# Fitting a nanobody to the helix and sheet of a TonB family protein

The target, a TonB family protein from Hyphomicrobiales, presents a chemically mixed site. A helix lies beside a beta sheet, and oily side chains sit among polar and charged ones. A binder has to cover the oily surface while compensating any polar group it pulls away from water. All structures and binding effects described here are computed, and none is measured.

Target sequence: MSGPASSAAIKFQQSLLRHVSRYQRYPNAARAMHLEGTVVTQFAMARDGTLLGVWVRTSSGQLLLDKAAIETVRRAQPLPPIPPELPDRLNIHLELEF

Starting nanobody: QVQLVESGGGSVQAGGSLRLSCAASGSTSSIRTMAWFRQAPGKGREGVAVISLVIQYGDAVKGRFTISQDNAKNTLYLQMNSLKPEDTAMYYCAASPAFSLFGGRISARLMDYWGQGTQVTVSS

Here is the predicted structure of the unmutated complex.
Amino acid sequence: MSGPASSAAIKFQQSLLRHVSRYQRYPNAARAMHLEGTVVTQFAMARDGTLLGVWVRTSSGQLLLDKAAIETVRRAQPLPPIPPELPDRLNIHLELEF
Amino acid sequence: QVQLVESGGGSVQAGGSLRLSCAASGSTSSIRTMAWFRQAPGKGREGVAVISLVIQYGDAVKGRFTISQDNAKNTLYLQMNSLKPEDTAMYYCAASPAFSLFGGRISARLMDYWGQGTQVTVSS
Repeated sequence: MSGPASSAAIKFQQSLLRHVSRYQRYPNAARAMHLEGTVVTQFAMARDGTLLGVWVRTSSGQLLLDKAAIETVRRAQPLPPIPPELPDRLNIHLELEF
Repeated sequence: QVQLVESGGGSVQAGGSLRLSCAASGSTSSIRTMAWFRQAPGKGREGVAVISLVIQYGDAVKGRFTISQDNAKNTLYLQMNSLKPEDTAMYYCAASPAFSLFGGRISARLMDYWGQGTQVTVSS
């Protein structure tokens, strides 16, 4: 009865990616200094869309970009609800490019 | 701590098939994402296939490769059909304790554990 990838899981992943990306902002100070980099964030969320925590898993090497990545996820609250086919809580890695 | 050991690599003529296996050991109950990457000489590491919230494939292998897993055996598989010389590479198993969100490409930066690799060579 269990399938590895359901329509609900696919839609949830697409929705979550699209939702969080809407809150990404390249900081004015980083733009002025021409800073670029990739931050890997890790965040935990509950079924109702509550953000349980967020942190930098892999730094870009630039504190301004690392902070911007954390604030992106925080501003994206509330997150899209987790569908019933998936676990009640998710721990997620997300790569954000600046 | 998770250890990953690949097997099943070898030499095959174009058009042939191979099945790779990756045995996981250690804290395997914490694993949420498993993936296959490959690296040809002089090139970067390329995402081949991943099982996370969903299954995704790299464009070069869609329709030819199938990723699967047997959770009871803590083993990840890659069934490779219709092999081409361009598939020649060292193939790596990778894993992460978190679900990884991939927008368009399968990123190596999201993986925490890596195997040592198994060589696949496809001759024309």

Numbering runs sequentially along each chain and follows no antibody scheme. Swaps always name binder residues, and target residues are marked as such. Each design is built on and compared with the template, the best design up to that point.

## CDR2 and the flanks of the site

The first design is p.Leu53Phe/p.Val54Ile. In CDR2, Leu53 rests against target Phe12, Leu86 and Leu90, and Val54 against target Ala9 and Ile10. The variant is predicted to perform far worse than the template. Phe53 keeps the old partners and adds target Gln13, while Ile54 touches target Ala5, Ile10 and Gln13. New contacts form at the target's N-terminus, but binder Gln56 loses its hydrogen bond to target Gln13. The extra bulk may shift the loop along the helix.

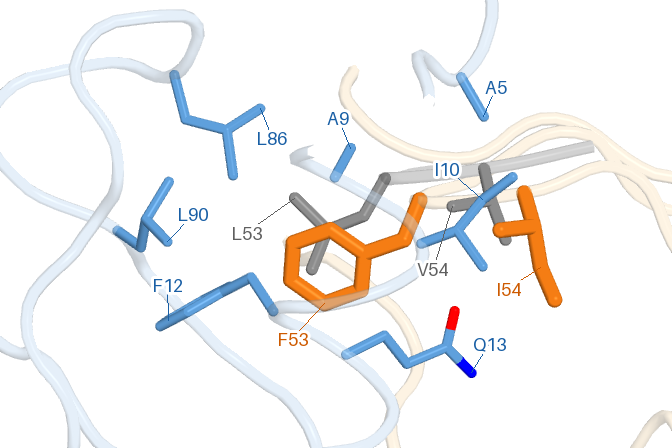
Swaps p.Leu53Phe/p.Val54Ile near target Ile10, Phe12, Gln13 and Leu90, with old side chains in gray, new ones in orange and target residues in blue. Throughout, dashed lines are the polar contacts of just the one model drawn; some don't hold up in repeat predictions, and the text doesn't count them.

In p.Gln56Val/p.Asp112Thr, the residues replaced are Gln56, hydrogen-bonded to target Gln13, and CDR3's Asp112, salt-bridged to target Arg57. The pair compromises predicted affinity. Val56 finds no lasting partner, Thr112 makes only a neutral hydrogen bond to target Arg57, and binder Arg109 loses its backbone bond to that arginine. Weaker polar pairing on either flank could be responsible.

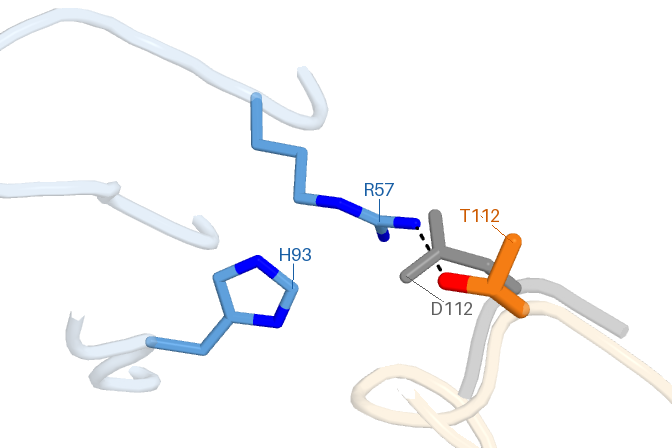
Swap p.Asp112Thr with target Arg57 and His93.

## CDR3 along the target strand

The design p.Val54Met/p.Leu101Tyr/p.Leu110Gln alters the valine on the target helix and two CDR3 leucines. Leu101 nestles among target Leu16, Leu17 and Ile92, Leu110 touches target Val40, and both hydrogen-bond through their backbones to target His93. On this prediction, the swaps would make binding much weaker. No reliable bound arrangement emerges, so there are no new contacts to read. Larger or more polar side chains may suit these oily spots poorly.

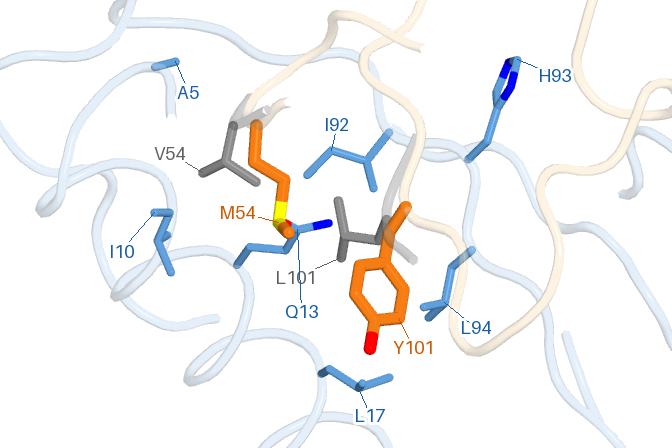
Swaps p.Leu101Tyr and p.Val54Met with target Ile10, Gln13, Leu17, Ile92 and Leu94.

Next comes p.Ile55Thr/p.Phe99Tyr/p.Gly104Ser. Ile55 touches target Pro4, and Gly104 has no regular partner. Phe99 lies on target Leu90 and pairs backbone to backbone with target Asn91 and His93. The variant performs better in the prediction and becomes the template. Tyr99 preserves the packing and pairing, Thr55 only grazes target Ala5, and Ser104 stays free. Binder Arg109 now reaches target Val40, but the contacts do not single out a helpful swap.

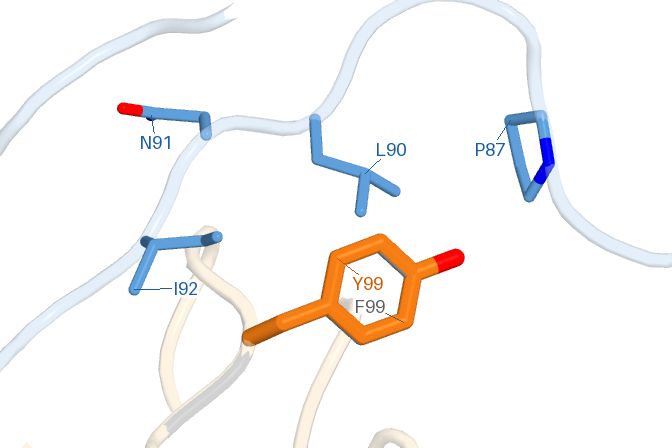
Swap p.Phe99Tyr with target Pro87, Leu90, Asn91 and Ile92.

The design p.Ser96Tyr/p.Asp112Gln replaces a serine hydrogen-bonded to target His93 and the aspartate paired with target Arg57. Expected affinity falls sharply, and the complex has no dependable modelled geometry. A ring may not fit where the small serine sat, and glutamine lacks the charge for a salt bridge, though the two effects cannot be separated.

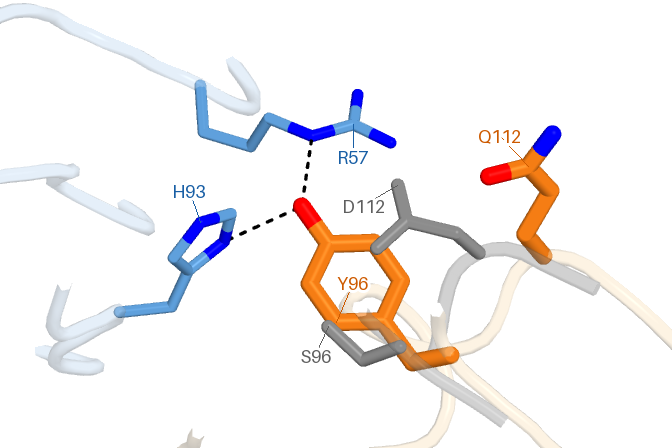
Swaps p.Ser96Tyr/p.Asp112Gln with target Arg57 and His93.

The single swap p.Leu101Ser addresses a leucine that, in this template, spans target Gln13, Leu16 and Leu17 on the helix and Ile92 and Leu94 on the strand. It would make predicted binding much weaker. Ser101 retains the backbone pairing with target His93 but none of the packing. The likely lesson is that this groove needs a hydrophobic filling, which backbone hydrogen bonds cannot replace.

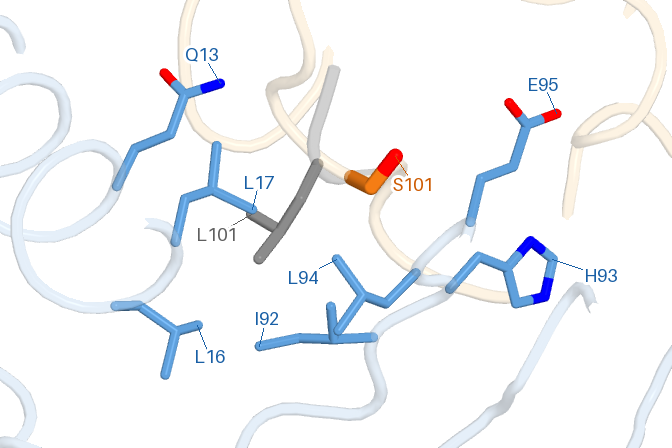
Swap p.Leu101Ser among target Gln13, Leu16, Leu17, Ile92, His93 and Leu94.

## The sheet face and neighboring loop positions

In p.Thr55Leu/p.Phe102Asp/p.Leu110Gly, Thr55 starts out brushing target Ala5, and Phe102 brushing target Gln13 and Leu17. Leu110 covers target Val40 and Glu95. The variant is computed to perform far worse than the template. Leu55 remains peripheral, Gly110 keeps only the backbone bond to target His93, and Asp102 sits near the like charge of target Glu95. Contacts appear at the target's N-terminus, but binder Arg109 loses its salt bridge to target Glu95 and binder Gln56 its bond to target Gln13. Repulsion and lost packing probably both contribute.

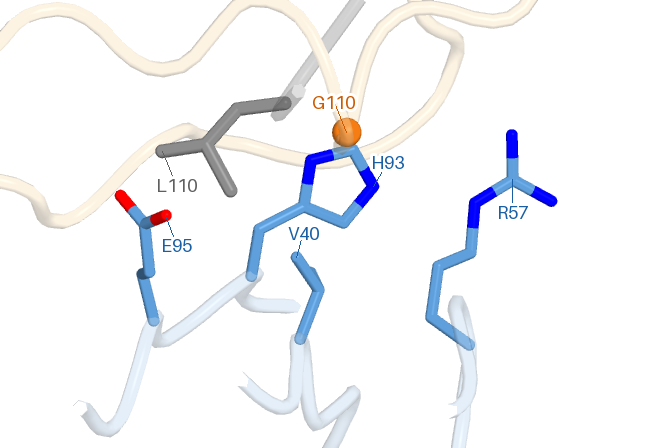
Swap p.Leu110Gly with target Val40, Arg57, His93 and Glu95.

The design p.Leu110Ala changes only that leucine over target Val40 and Glu95. It lowers predicted affinity. Ala110 keeps its backbone bond and touches target His93, while binder Arg109 picks up hydrogen bonds to target Thr38, Thr58 and Ser59. These evidently do not compensate, suggesting that the sheet face needs more nonpolar cover than a methyl group provides.

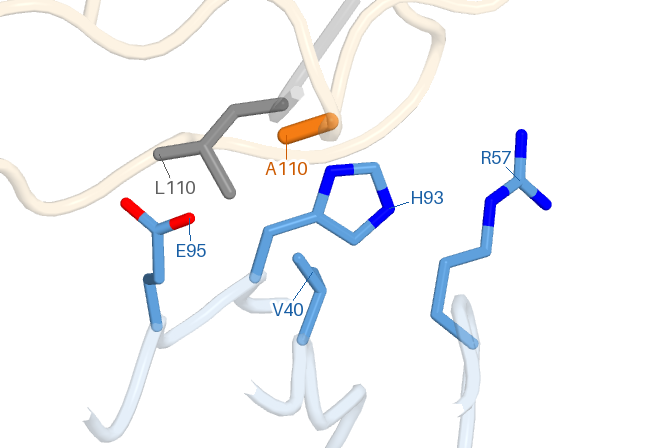
Swap p.Leu110Ala with target Val40, Arg57, His93 and Glu95.

With p.Ser100Ala, a serine that skims target Gln13 and His93 loses its hydroxyl. On this prediction binding would be stronger, and the design becomes the template. Ala100 makes the same faint contacts, binder Leu110 gains target His93, and binder Arg109 leaves target Val40. One possibility is that a small nonpolar group sits more easily here than a hydroxyl with no partner on the target.

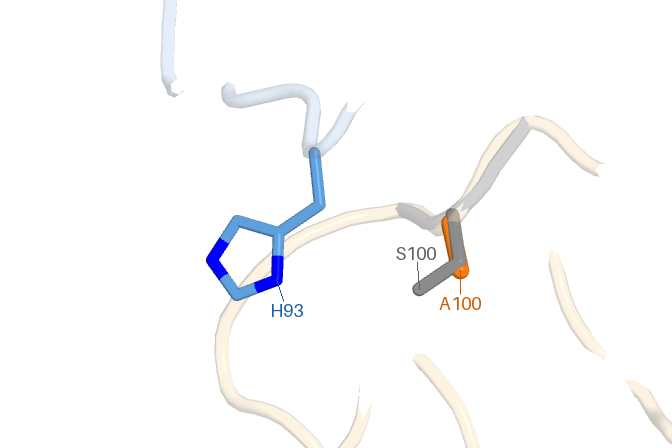
Swap p.Ser100Ala beside target His93.

The design p.Pro97Leu/p.Met111Leu changes residues in glancing contact with target Asn91 and Arg57, respectively. It is predicted to outperform the template and takes its place. Neither leucine touches the target consistently, although binder Arg109 regains target Val40. The contacts explain little, and the benefit may lie in the shape of CDR3.

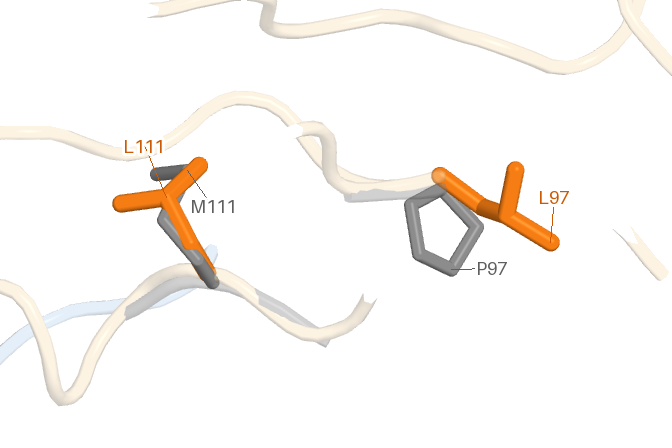
Swaps p.Pro97Leu/p.Met111Leu, with no target residue close enough to draw.

In p.Phe102Ile/p.Asp112Tyr, the old phenylalanine lightly touches target Gln13 and Leu17, and the old aspartate forms the salt bridge with target Arg57. The pair boosts modelled affinity and is carried forward. Ile102 bonds through its backbone to target Gln13. Tyr112 lies against target Arg57 and His93 and hydrogen-bonds to target Thr58. Binder Arg109 and Leu110 both leave target Val40, and Leu110 loses its backbone bond to target His93. An aromatic ring can pack well against arginine and histidine, but Ile102 may share or carry the gain.

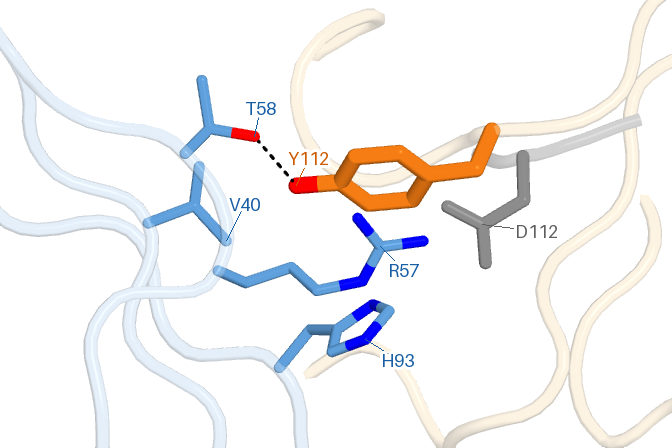
Swap p.Asp112Tyr with target Val40, Arg57, Thr58 and His93.

## Around target Glu95 and across to the helix

The design p.Ile102His/p.Arg109His replaces the isoleucine bonded to target Gln13 and an arginine that lies along target Thr38 and Glu95, salt-bridging the latter. Binding is expected to be weaker. His102 keeps the backbone bond, and binder Leu110 returns to target Val40. His109 still touches and hydrogen-bonds to target Glu95, but the salt bridge and the contact with target Thr38 are gone. Shorter and mostly neutral, histidine is probably a poor substitute for this arginine.

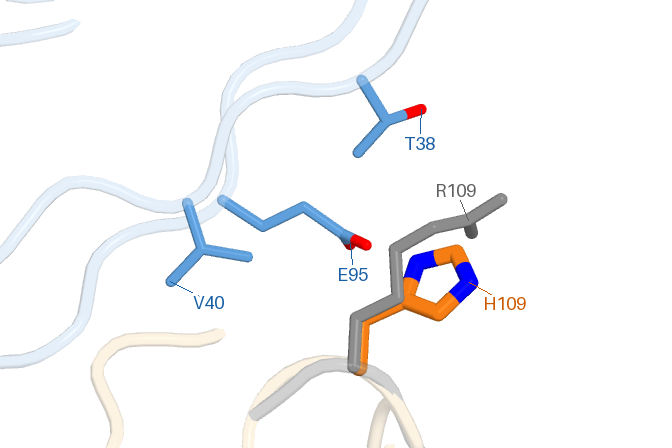
Swap p.Arg109His with target Thr38, Val40 and Glu95.

In p.Leu101Tyr/p.Arg109Tyr, tyrosines replace the groove-filling leucine and the arginine paired with target Glu95. The variant is predicted to perform far worse, and no credible docked structure is found. Both designs containing Tyr101 end this way, which hints that the groove cannot take the ring, though neither tests it alone.

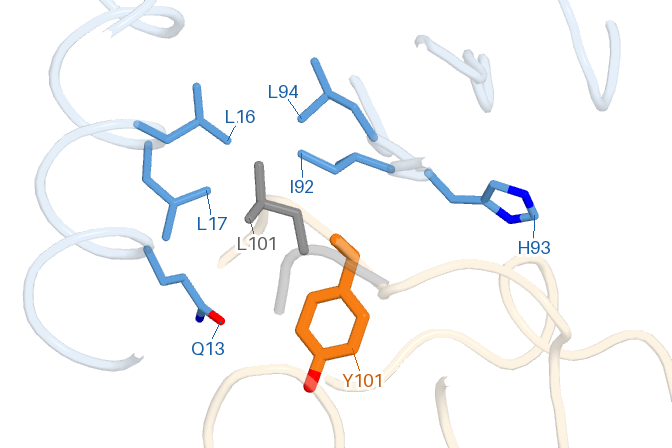
Swap p.Leu101Tyr among target Gln13, Leu16, Leu17, Ile92, His93 and Leu94.

The design p.Leu53Arg/p.Ser107Lys puts positive charges in place of Leu53, which lies on target Phe12 and Leu90, and Ser107, which hydrogen-bonds to target Glu95. It severely compromises predicted affinity, leaving the binding geometry uncertain. Burying arginine in an oily patch is a plausible cause. Lysine could complement the glutamate in principle, but might be too long for this spot.

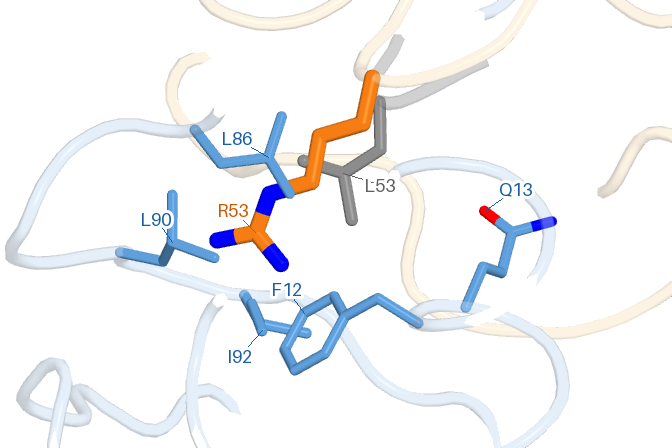
Swap p.Leu53Arg, laid onto the template's pose, with target Phe12, Gln13, Leu86, Leu90 and Ile92.

With p.Ala98Pro/p.Tyr112Asp, the changes fall on an alanine lying along target Asn91, Ile92 and His93 and on the tyrosine at target Arg57. On this prediction binding would be about the same, so the template stays. Pro98 adds target Gln42, and Asp112 restores the salt bridge. Binder Leu110 regains its backbone bond to target His93, while binder Ser96 loses its hydrogen bond there. Target Arg57 may accept either an acid or a ring, although the proline could mask a difference.

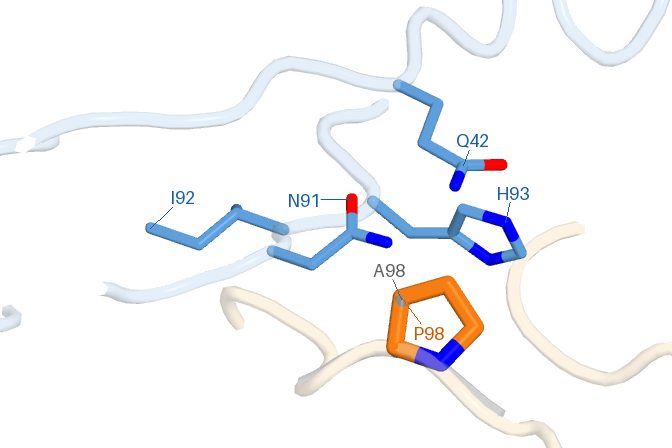
Swap p.Ala98Pro with target Gln42, Asn91, Ile92 and His93.

The design p.Ala100Ile/p.Ile102Lys replaces the alanine that skims target Gln13 and His93 and the isoleucine bonded to target Gln13. Its computed performance is far worse than the template's. Ile100 gains no contact, and Lys102 loses the backbone bond, only brushing target Gln13 and Leu17. Binder Leu110 touches target Val40 again. Crowding at position 100 or charge beside the oily helix could matter, but these modest contact changes do not account for so large a drop.

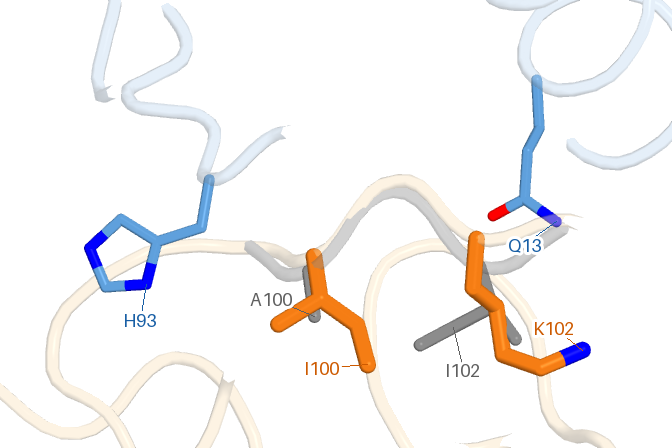
Swaps p.Ala100Ile/p.Ile102Lys with target Gln13 and His93.

## The whole interface

The best design overall carries p.Ile55Thr/p.Pro97Leu/p.Phe99Tyr/p.Ser100Ala/p.Phe102Ile/p.Gly104Ser/p.Met111Leu/p.Asp112Tyr. It is predicted to bind far better than the starting nanobody, with a confidently modelled interface.

Final sequence: QVQLVESGGGSVQAGGSLRLSCAASGSTSSIRTMAWFRQAPGKGREGVAVISLVTQYGDAVKGRFTISQDNAKNTLYLQMNSLKPEDTAMYYCAASLAYALIGSRISARLLYYWGQGTQVTVSS

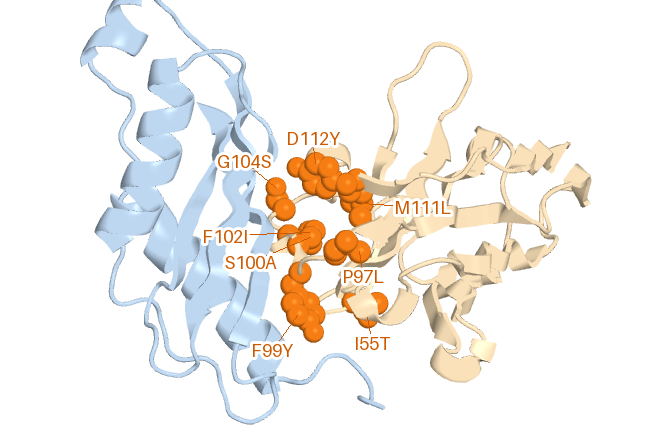
The final complex, with the target in pale blue, the binder in pale orange and side chains that differ from the start as orange spheres.

The predictions favor a CDR3 that pairs its backbone with target Asn91 and His93 through positions 99 and 101, with Leu101 filling the groove between helix and strand. Leu110 covers the sheet face, and position 100 does best as a small, nonpolar alanine. Leu101, Leu110 and Ala100 have the firmest support, since each position is tested alone.

Evidence from combined swaps favors an aromatic residue at 99, isoleucine at 102, and the modest aliphatic side chains of Leu53 and Val54 against the target helix. Among the polar partners, it supports Arg109 and Ser107 at target Glu95, Gln56 at target Gln13, a small residue at 96, and tyrosine or aspartate at 112 facing target Arg57.

The predictions argue against shrinking Leu101 or Leu110. More tentatively, they argue against extra bulk at 53, 54, 96, 100 or 101, charge at 53 or 102, and removing the positive charge at 109.